Researcher: The surface this binder covers is a patch of helices and connecting loops, mixing charged, polar and greasy side chains, on the HTH-type transcriptional regulator SarZ from Lactonifactor.

The target sequence is: MNSIDLRNEIWDYTRSITGYMGKLFKPIIDDTGLTMIQIRILLELHHTEEQTVGTIGKTIGLASGNASSMCKRLEKDGYIARCRDTLDERVVKLTLTASGIRMVREIEQAVSEKYDPYIQQQPQEELREIRCGMEKLLHLLQCLCELTPEDD

The starting binder, a 91-residue minibinder, is: SREIDDEFFDLLDFFAELKRETFDVLEDDDEDSSERARRRRIENLIEELEDFADDLEEFAYRARRSGRSVEEVAVMAYVVYIMLRRLRRSR

This is the structural model for those sequences.
């Protein structure tokens, strides 16, 4: 397998996976009144401690100005709190509010209720193989991203 | 430069996501969906697209000064304008 074949396969799978994930989440998130991008921010804040506007923007892949605006809207709606770092006012820390935590938990519960019955019926070895494959792919891509012309 | 190219690809990725979500909400006819929730999602998308339009204008200014073509940015801006018009009519 060469790099062109690997790249093409990754692109094809990524496109398909993204499409199916959207279809799986759509019936659950349509009633929240939030955009998928807003929900991704809340989920990331729930699963990762100590986030800032800067780090959430990089993790989600937002353009430089959009992360701040989206966090302001989520704060206005009561789902997150923004706090400027006292030592560096350019750093804006983010935390979920009680309403934000409740929203994330409701989404996660709805996902589990809808899909866990089928997932629970799958052989555990197949689920482990999927997880292992995804972890190895992520590691390979991270290593490739750390290569630069100057580092070679 | 590499930083401006990376920013352009980030803009493309974000544009694709906004377009997909806009298309989804405009075609959403789910009877189980609250009309209030759909209207709120539309309002949030309008604000996200307005912010993105500002980002496109700022990028285009910097790209033009660096001698880059801005044709793809102009196409994105036009599509954002069309999406905003459709969302505003749907709220």
């Amino acid at each position: 397998m060469n790099s062109i074949d690997l790249r093409n396969e990754i692109w094809d799978y990524t496109r398909s996976i993204t499409g199916y994930m959207g279809k799986l989440f759509k019936p659950i998130i349509d009633d929240t009144g939030l955009t998928m991008i807003q929900i991704r921010i809340l989920l990331e804040l729930h699963h990762t401690e100590e986030q800032t506007v800067g780090t959430i923007g990089k993790t989600i892949g937002l353009a430089s100005g959009n992360a701040s605006s989206m966090c302001k809207r989520l704060e206005k709606d009561g789902y997150i709190a923004r706090c400027r770092d006292t030592l560096d006012e350019r750093v804006v820390k983010l935390t979920l509010t009680a309403s934000g935590i409740r929203m994330v938990r409701e989404i996660e519960q709805a996902v589990s209720e809808k899909y866990d019955p089928y997932i629970q019926q799958q052989p555990q070895e197949e689920l482990r193989e999927i997880r292992c494959g995804m972890e190895k792919l992520l590691h390979l891509l991270q290593c490739l991203c750390e290569l630069t012309p100057e580092d070679d | 430069s590499r930083e401006i190219d990376d920013e352009f690809f980030d803009l493309l990725d974000f544009f694709a996501e906004l377009k997909r979500e806009t298309f989804d909400v405009l075609e959403d006819d789910d009877e189980d969906s609250s009309e209030r929730a759909r209207r709120r999602r539309i309002e949030n998308l309008i604000e996200e697209l307005e912010d993105f339009a500002d980002d496109l204008e700022e990028f285009a200014y910097r790209a033009r000064r660096s001698g880059r073509s801005v044709e793809e940015v102009a196409v994105m801006a036009y599509v954002v304008y069309i999406m905003l018009r459709r969302l505003r009519r749907s709220r």

Modeller: Every structure here is computed, as is every verdict on whether binding rises, falls or holds. Mutations are always in the binder, and each step builds on the current lead, the best design so far, and is compared with it.

Researcher: Does R40K+F52L leave the predicted affinity intact?

Modeller: Predicted affinity actually increases, and this becomes the current lead. The starting design has no reliable docking position, whereas now K40, in the binder's second helix, rests on target G33 and forms a salt bridge with target D77. L52 makes no lasting contact with the target. The lysine is the visible link, but the leucine could help indirectly, so neither gets sole credit.

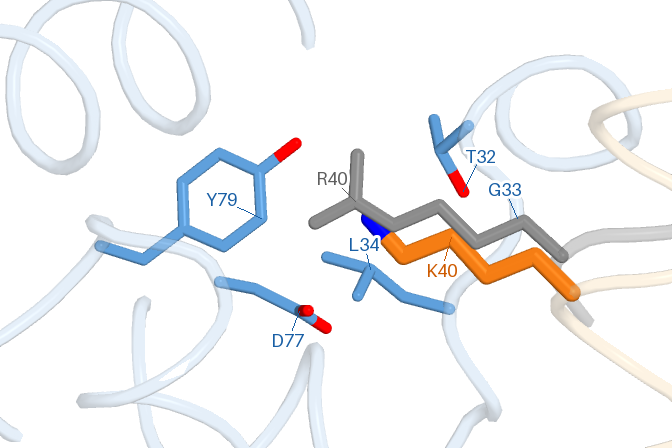
R40K near target G33, D77 and Y79, with the old side chain gray, the new one orange and target residues blue. Each close-up shows one of several predicted models, with close polar atoms joined by dashes; a bond that most other predictions lack is treated as absent in the text.

Researcher: Could E21I+A37G boost binding?

Modeller: No, it is predicted to reduce binding sharply, leaving no dependable complex. In the lead, E21 of the first helix lies against target T35 and M36 and hydrogen bonds to the M36 backbone, while A37 of the second helix touches target D31. Isoleucine cannot make that bond, and glycine removes a methyl group and tends to loosen helices. Either could be responsible.

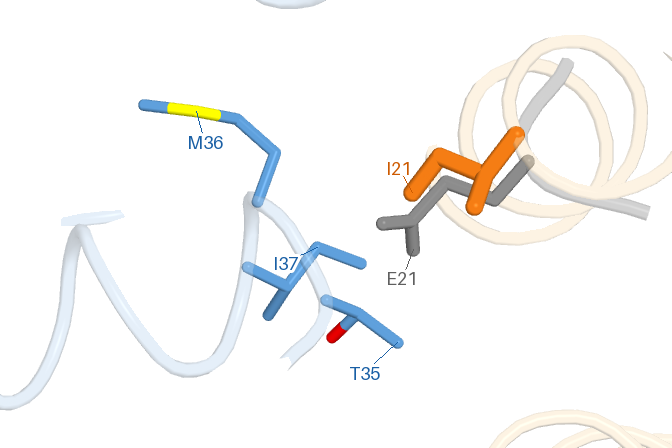
E21I beside target T35, M36 and I37.

Researcher: True or false: with E21Y+S34Y, the binder no longer binds as well as the current lead.

Modeller: True, it is predicted to bind less well, and its placement becomes uncertain. Tyrosine may be too bulky to reach the target M36 backbone as E21 does. S34, in a binder loop, bonds to target D31 through its own backbone, which a large ring might also disturb.

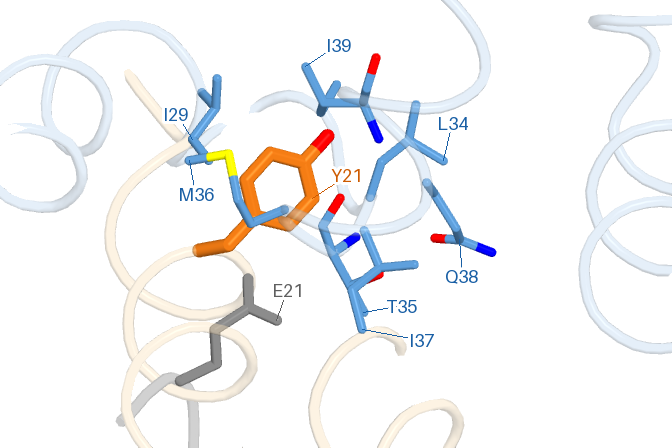
E21Y laid onto the earlier design's pose, near target T35, M36 and I37.

Researcher: Is the E21N+D55Q variant going to bind worse?

Modeller: Yes, far worse in the prediction, with no settled binding mode. Asparagine is polar, but shorter than E21 and uncharged, so it may miss the target M36 backbone. Glutamine lengthens the side chain at 55, where the second helix's aspartate hydrogen bonds to target N66. Both bonds could depend on reach.

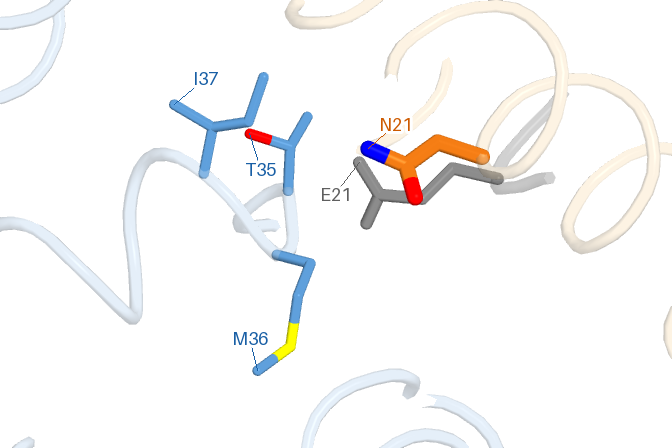
E21N beside target T35, M36 and I37.

Researcher: Does E48L+D55E make the binder stickier?

Modeller: No, it is modelled as much less sticky, and no clear docking emerges. E48, in the second helix, hydrogen bonds to target T35 and nestles against T35 and M70. Leucine offers packing but no bond. Meanwhile, E55 keeps the charge facing target N66 but extends it by a carbon. The two effects cannot be separated here.

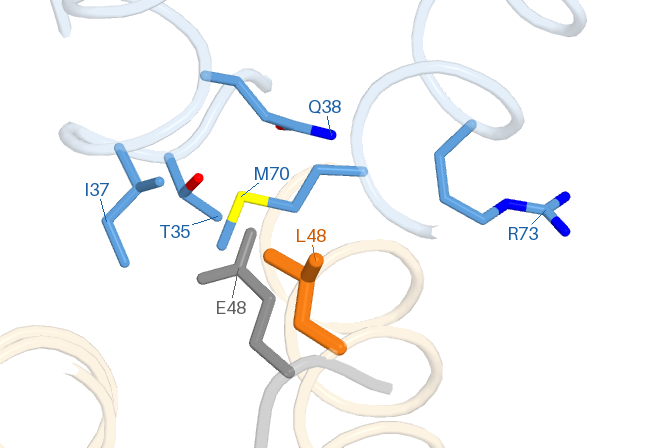
E48L among target T35, Q38 and M70.

Researcher: Does predicted affinity survive E17N+D51N?

Modeller: No, it drops, and the arrangement of the pair becomes doubtful. E17, in the first helix, leans on target M36 and I37, and D51, in the second, forms a salt bridge with target R73. The mutations shorten the first side chain and neutralize both, plausibly costing packing and electrostatic attraction together.

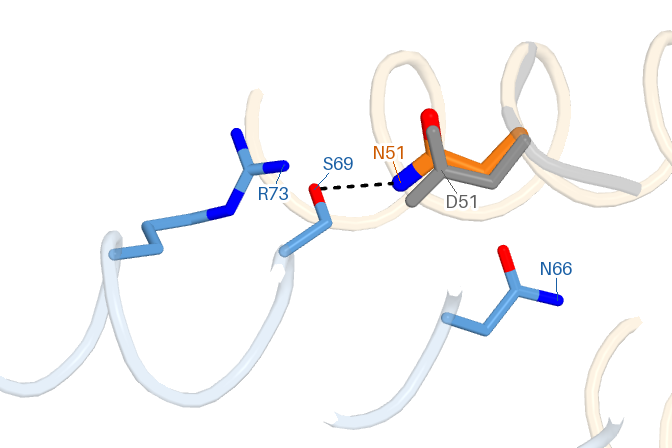
D51N near target N66, S69 and R73.

Researcher: Could E17F+R41W strengthen binding?

Modeller: No, binding is expected to weaken greatly, with no trustworthy pose. In the lead, R41 of the second helix pairs with target D30, lies over target G33 and L34, and makes a backbone-to-backbone hydrogen bond with G33. Tryptophan gives up the charge and may crowd that close approach. Phenylalanine at 17 might seem suited to target M36 and I37, but any benefit is hidden in this pairing.

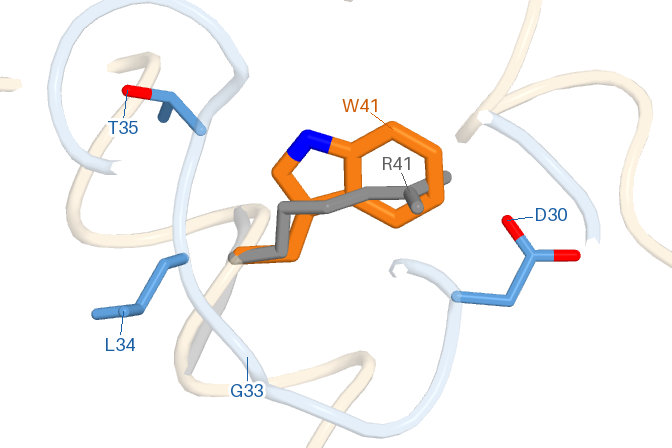
R41W laid onto the earlier design's pose, near target D30, G33 and L34.

Researcher: True or false: E48A alone makes the binder bind less well.

Modeller: True, and the predicted loss is large: the binder no longer docks convincingly. This isolates position 48. Alanine can neither hydrogen bond to target T35 nor fill the space by target M70. Since the variant with greasy leucine also suffers, the polar tip probably matters as well as the bulk.

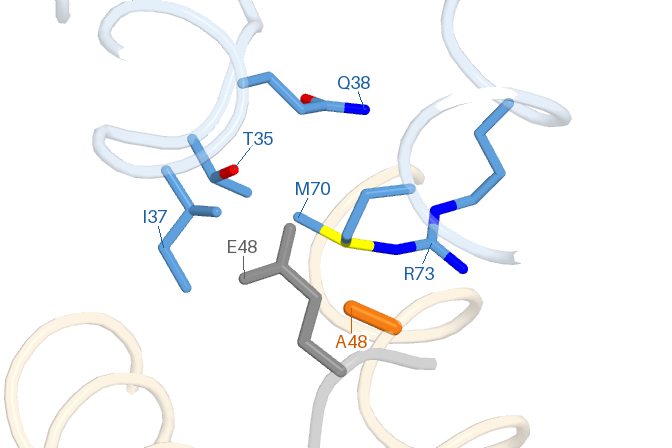
E48A among target T35, Q38 and M70.

Researcher: Will the R41K+S66A variant bind worse?

Modeller: No, it is predicted to bind better, and both mutations join the lead. K41 keeps the backbone bond and packing with target G33, though in this model it lacks arginine's contacts with target D30 and L34. Position 66, in the second helix, has no consistent target contact before or after, and binder L18 now meets target I37. These contacts do not really explain the gain; alanine may simply steady the helix.

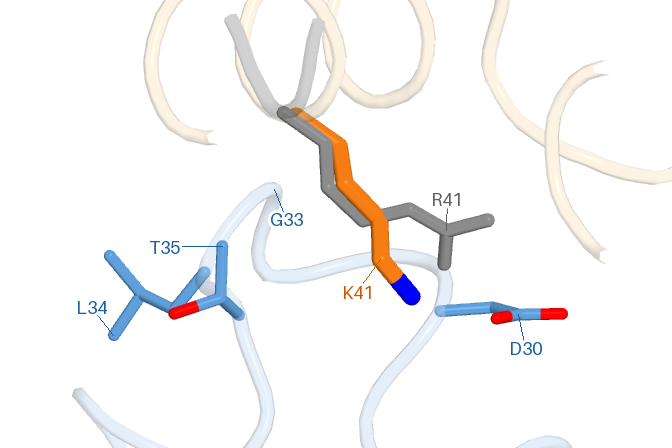
R41K near target D30, G33 and L34.

Researcher: Is the binder stickier with K41Q+E48K?

Modeller: No, far less sticky by prediction, with no well-defined complex. Glutamine removes the positive charge at 41, where the binder hugs target G33. Lysine reverses the charge at 48, replacing the glutamate that bonds to target T35. Given E48A, losing that glutamate could be enough, so this says little about Q41.

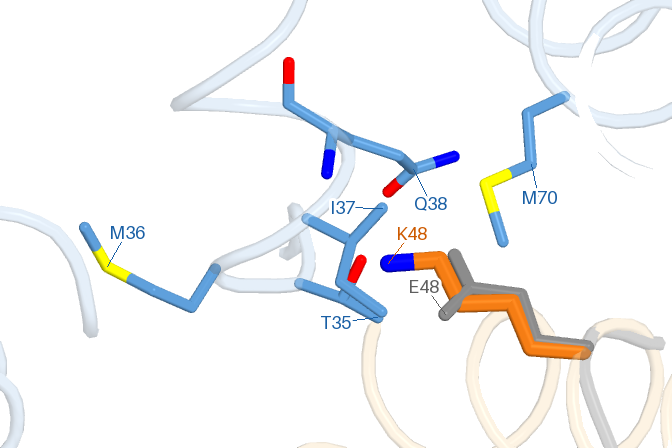
E48K laid onto the earlier design's pose, near target T35, Q38 and M70.

Researcher: Does N44S leave affinity intact?

Modeller: No, computed affinity drops steeply and the docking is unresolved. N44, in the second helix, hydrogen bonds to the target G33 backbone and to target Q38, and has also shown a bond to target R73. Its amide both donates and accepts, tying a target loop to neighbouring helices. Serine is probably too short to span those partners.

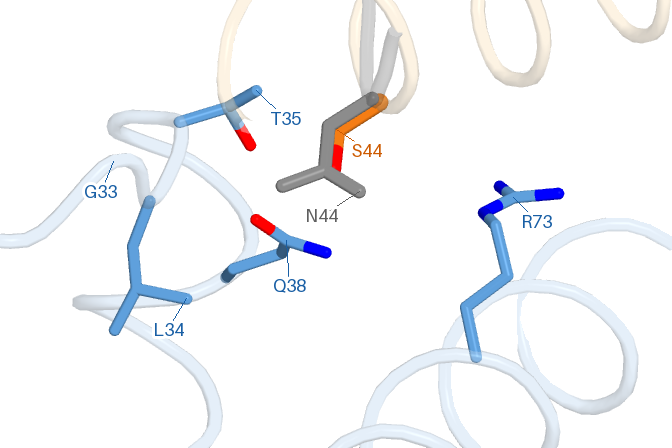
N44S among target G33, Q38 and R73.

Researcher: Could D10L+E43K improve binding?

Modeller: Yes, the prediction improves, and this becomes the lead. D10, in the first helix, only grazes target G61, while L10 settles against it. A glycine leaves exposed backbone that a greasy side chain can plausibly cover more cheaply than a charged one. K43, in the second helix, gives up E43's salt bridge with target R73 and finds no regular partner. The binder's L18 packing on target I37 and S34 bond to target D31 also go. The pair wins despite those losses, though neither mutation is tested alone.

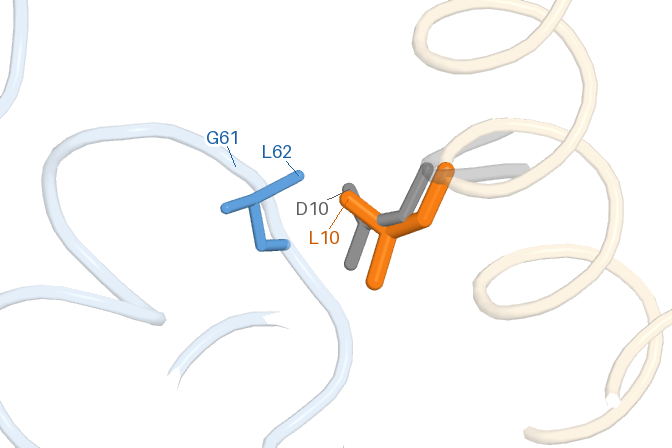
D10L beside target G61 and L62.

Researcher: True or false: E21Y+N44R binds less well than the current lead.

Modeller: True, much less well in the model, which cannot place the binder with any assurance. Two polar anchors change at once: E21 on the target M36 backbone, and N44 on target G33 and Q38. Arginine is probably too long for the space asparagine fits.

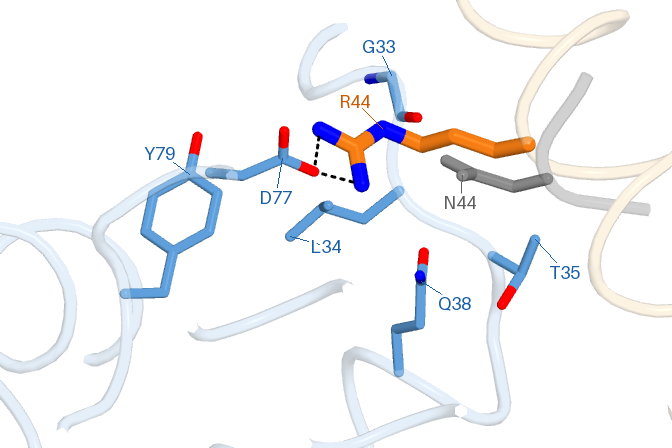
N44R laid onto the earlier design's pose, near target G33, Q38 and D77.

Researcher: Is D24N going to bind worse?

Modeller: No, about equally in the prediction, so the lead keeps D24. This first-helix aspartate only brushes target K26, and asparagine makes no persistent contact. Elsewhere, binder E17 trades a salt bridge with target R40 for packing on target M36, and binder K40 gains a hydrogen bond to target Y79. The charge at 24 seems to matter little.

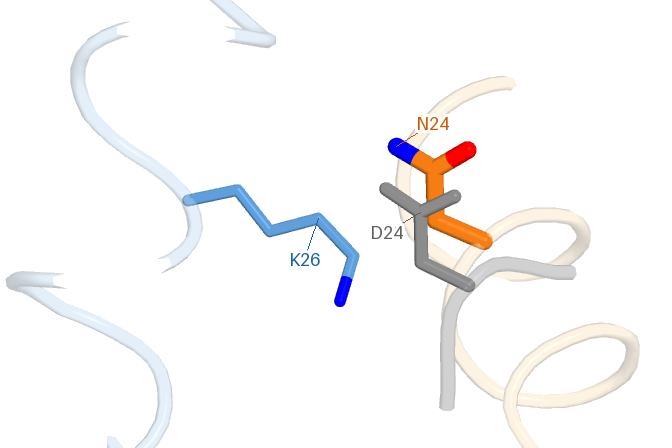
D24N beside target K26.

Researcher: Does D55N make the binder stickier?

Modeller: Yes, it is predicted to be stickier, and N55 is carried forward. The hydrogen bond to target N66 persists. Binder K40 gains a bond to target Y79, while binder F14 loses its packing on target M70. Asparagine keeps aspartate's length without its charge, which may suit a neutral partner. The longer glutamine and glutamate appear only in losing pairs, which fits that reading without proving it.

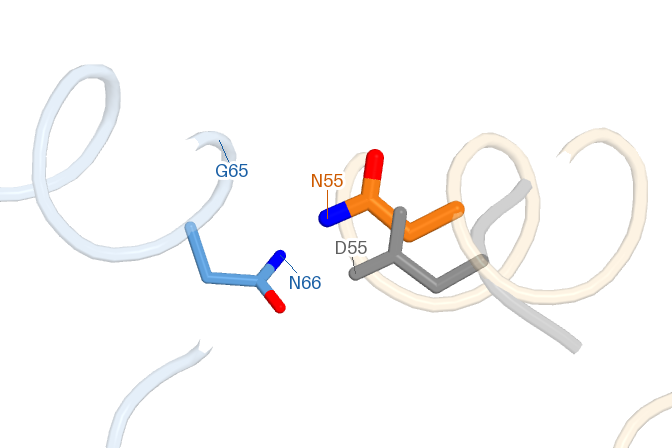
D55N beside target G65 and N66.

Researcher: Is affinity preserved with R20S+N44Q?

Modeller: No, predicted affinity falls a long way. R20, in the first helix, only skims target T18, and serine loses that touch. Q44 still bonds to and packs against target Q38, but reaches target D77 instead of the G33 backbone. Losing that backbone bond is the likelier cause, consistent with the serine and arginine variants at 44, though R20S may contribute.

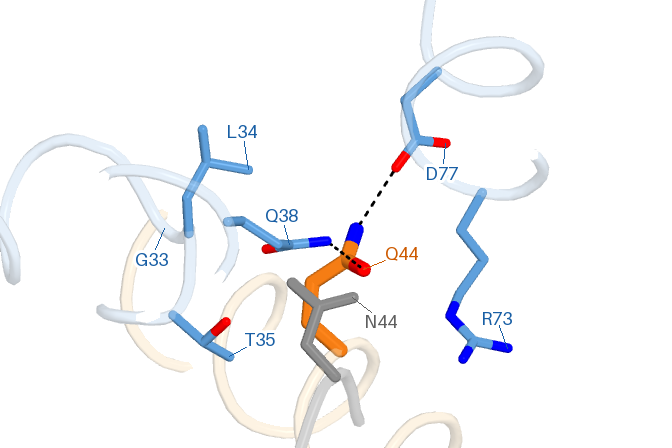
N44Q among target G33, Q38 and D77.

Researcher: Could L18V+D51P boost binding?

Modeller: No, it is expected to reduce it. Position 18, in the first helix, makes only glancing contact with target I37 either way. P51 loses the salt bridge to target R73, scarcely meets target S69, and may strain the helix. Binder F9 gains contact with target W11, but binder K43 comes close to the like-charged target R73. Proline looks the more probable culprit.

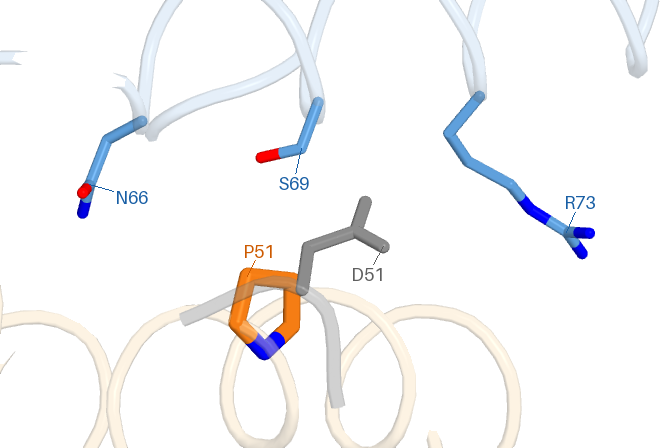
D51P near target N66, S69 and R73.

Researcher: True or false: with F14Y+E47F, the binder no longer matches the current lead.

Modeller: False; it is predicted to bind better, and both mutations stay. Y14, in the first helix, keeps phenylalanine's packing on target I37, L62 and N66. F47, in the second, exchanges a salt bridge with target R73 for packing across R73 and S69; aromatic rings often lie well against arginine. Binder N44 regains its bond to target R73, and binder D51 switches from that arginine to hydrogen bonds with target N66 and S69. The visible changes cluster around 47, but Y14 may share the credit.

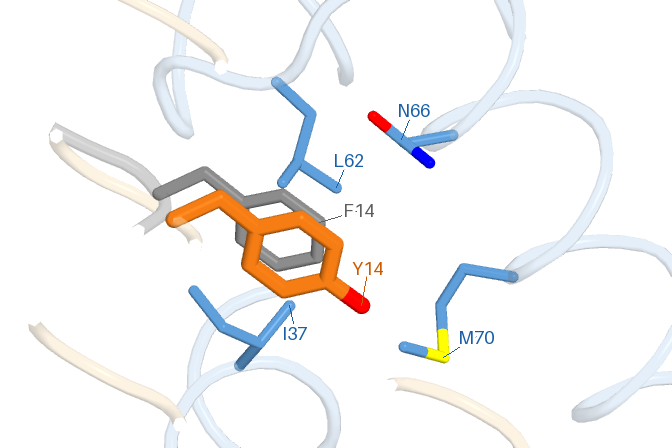
F14Y among target I37, L62, N66 and M70.

Researcher: Which design is best overall?

Modeller: That one, combining D10L+F14Y+R40K+R41K+E43K+E47F+F52L+D55N+S66A. It is predicted to bind far better than the start, with a confidently modelled interface.

Its sequence is: SREIDDEFFLLLDYFAELKRETFDVLEDDDEDSSERARRKKIKNLIFELEDLADNLEEFAYRARRAGRSVEEVAVMAYVVYIMLRRLRRSR

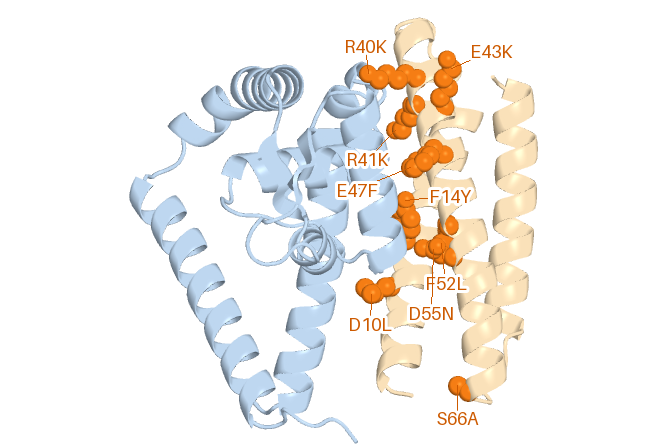
The whole final complex, with the target pale blue, the binder pale orange and side chains that differ from the start as orange spheres.

Researcher: So what does this target want from a binder?

Modeller: The predictions favor a closely fitted polar core on the binder's second helix. Single mutations give the firmest evidence: asparagine at 44 for target G33, Q38 and R73, glutamate at 48 for target T35 and M70, and neutral asparagine at 55 for target N66. Paired mutations suggest keeping E21 on the target M36 backbone and D51 near target N66 and S69.

Around that core, they favor lysines at 40 and 41 flanking target G33, with K41 reaching target D30 in the final model. They also favor leucine at 10 over target G61 and A63, an aromatic ring at 14 against target I37 and L62, and another at 47 against target R73. Position 24 tolerates losing its charge.

They argue against shortening or lengthening N44, replacing E21 or E48, and putting tryptophan at 41 or proline at 51, though most of those warnings come from paired changes. The salt bridges from 43, 47 and 51 to target R73 all appear expendable, so the predictions put well-placed hydrogen bonds and close packing ahead of extra charge pairs.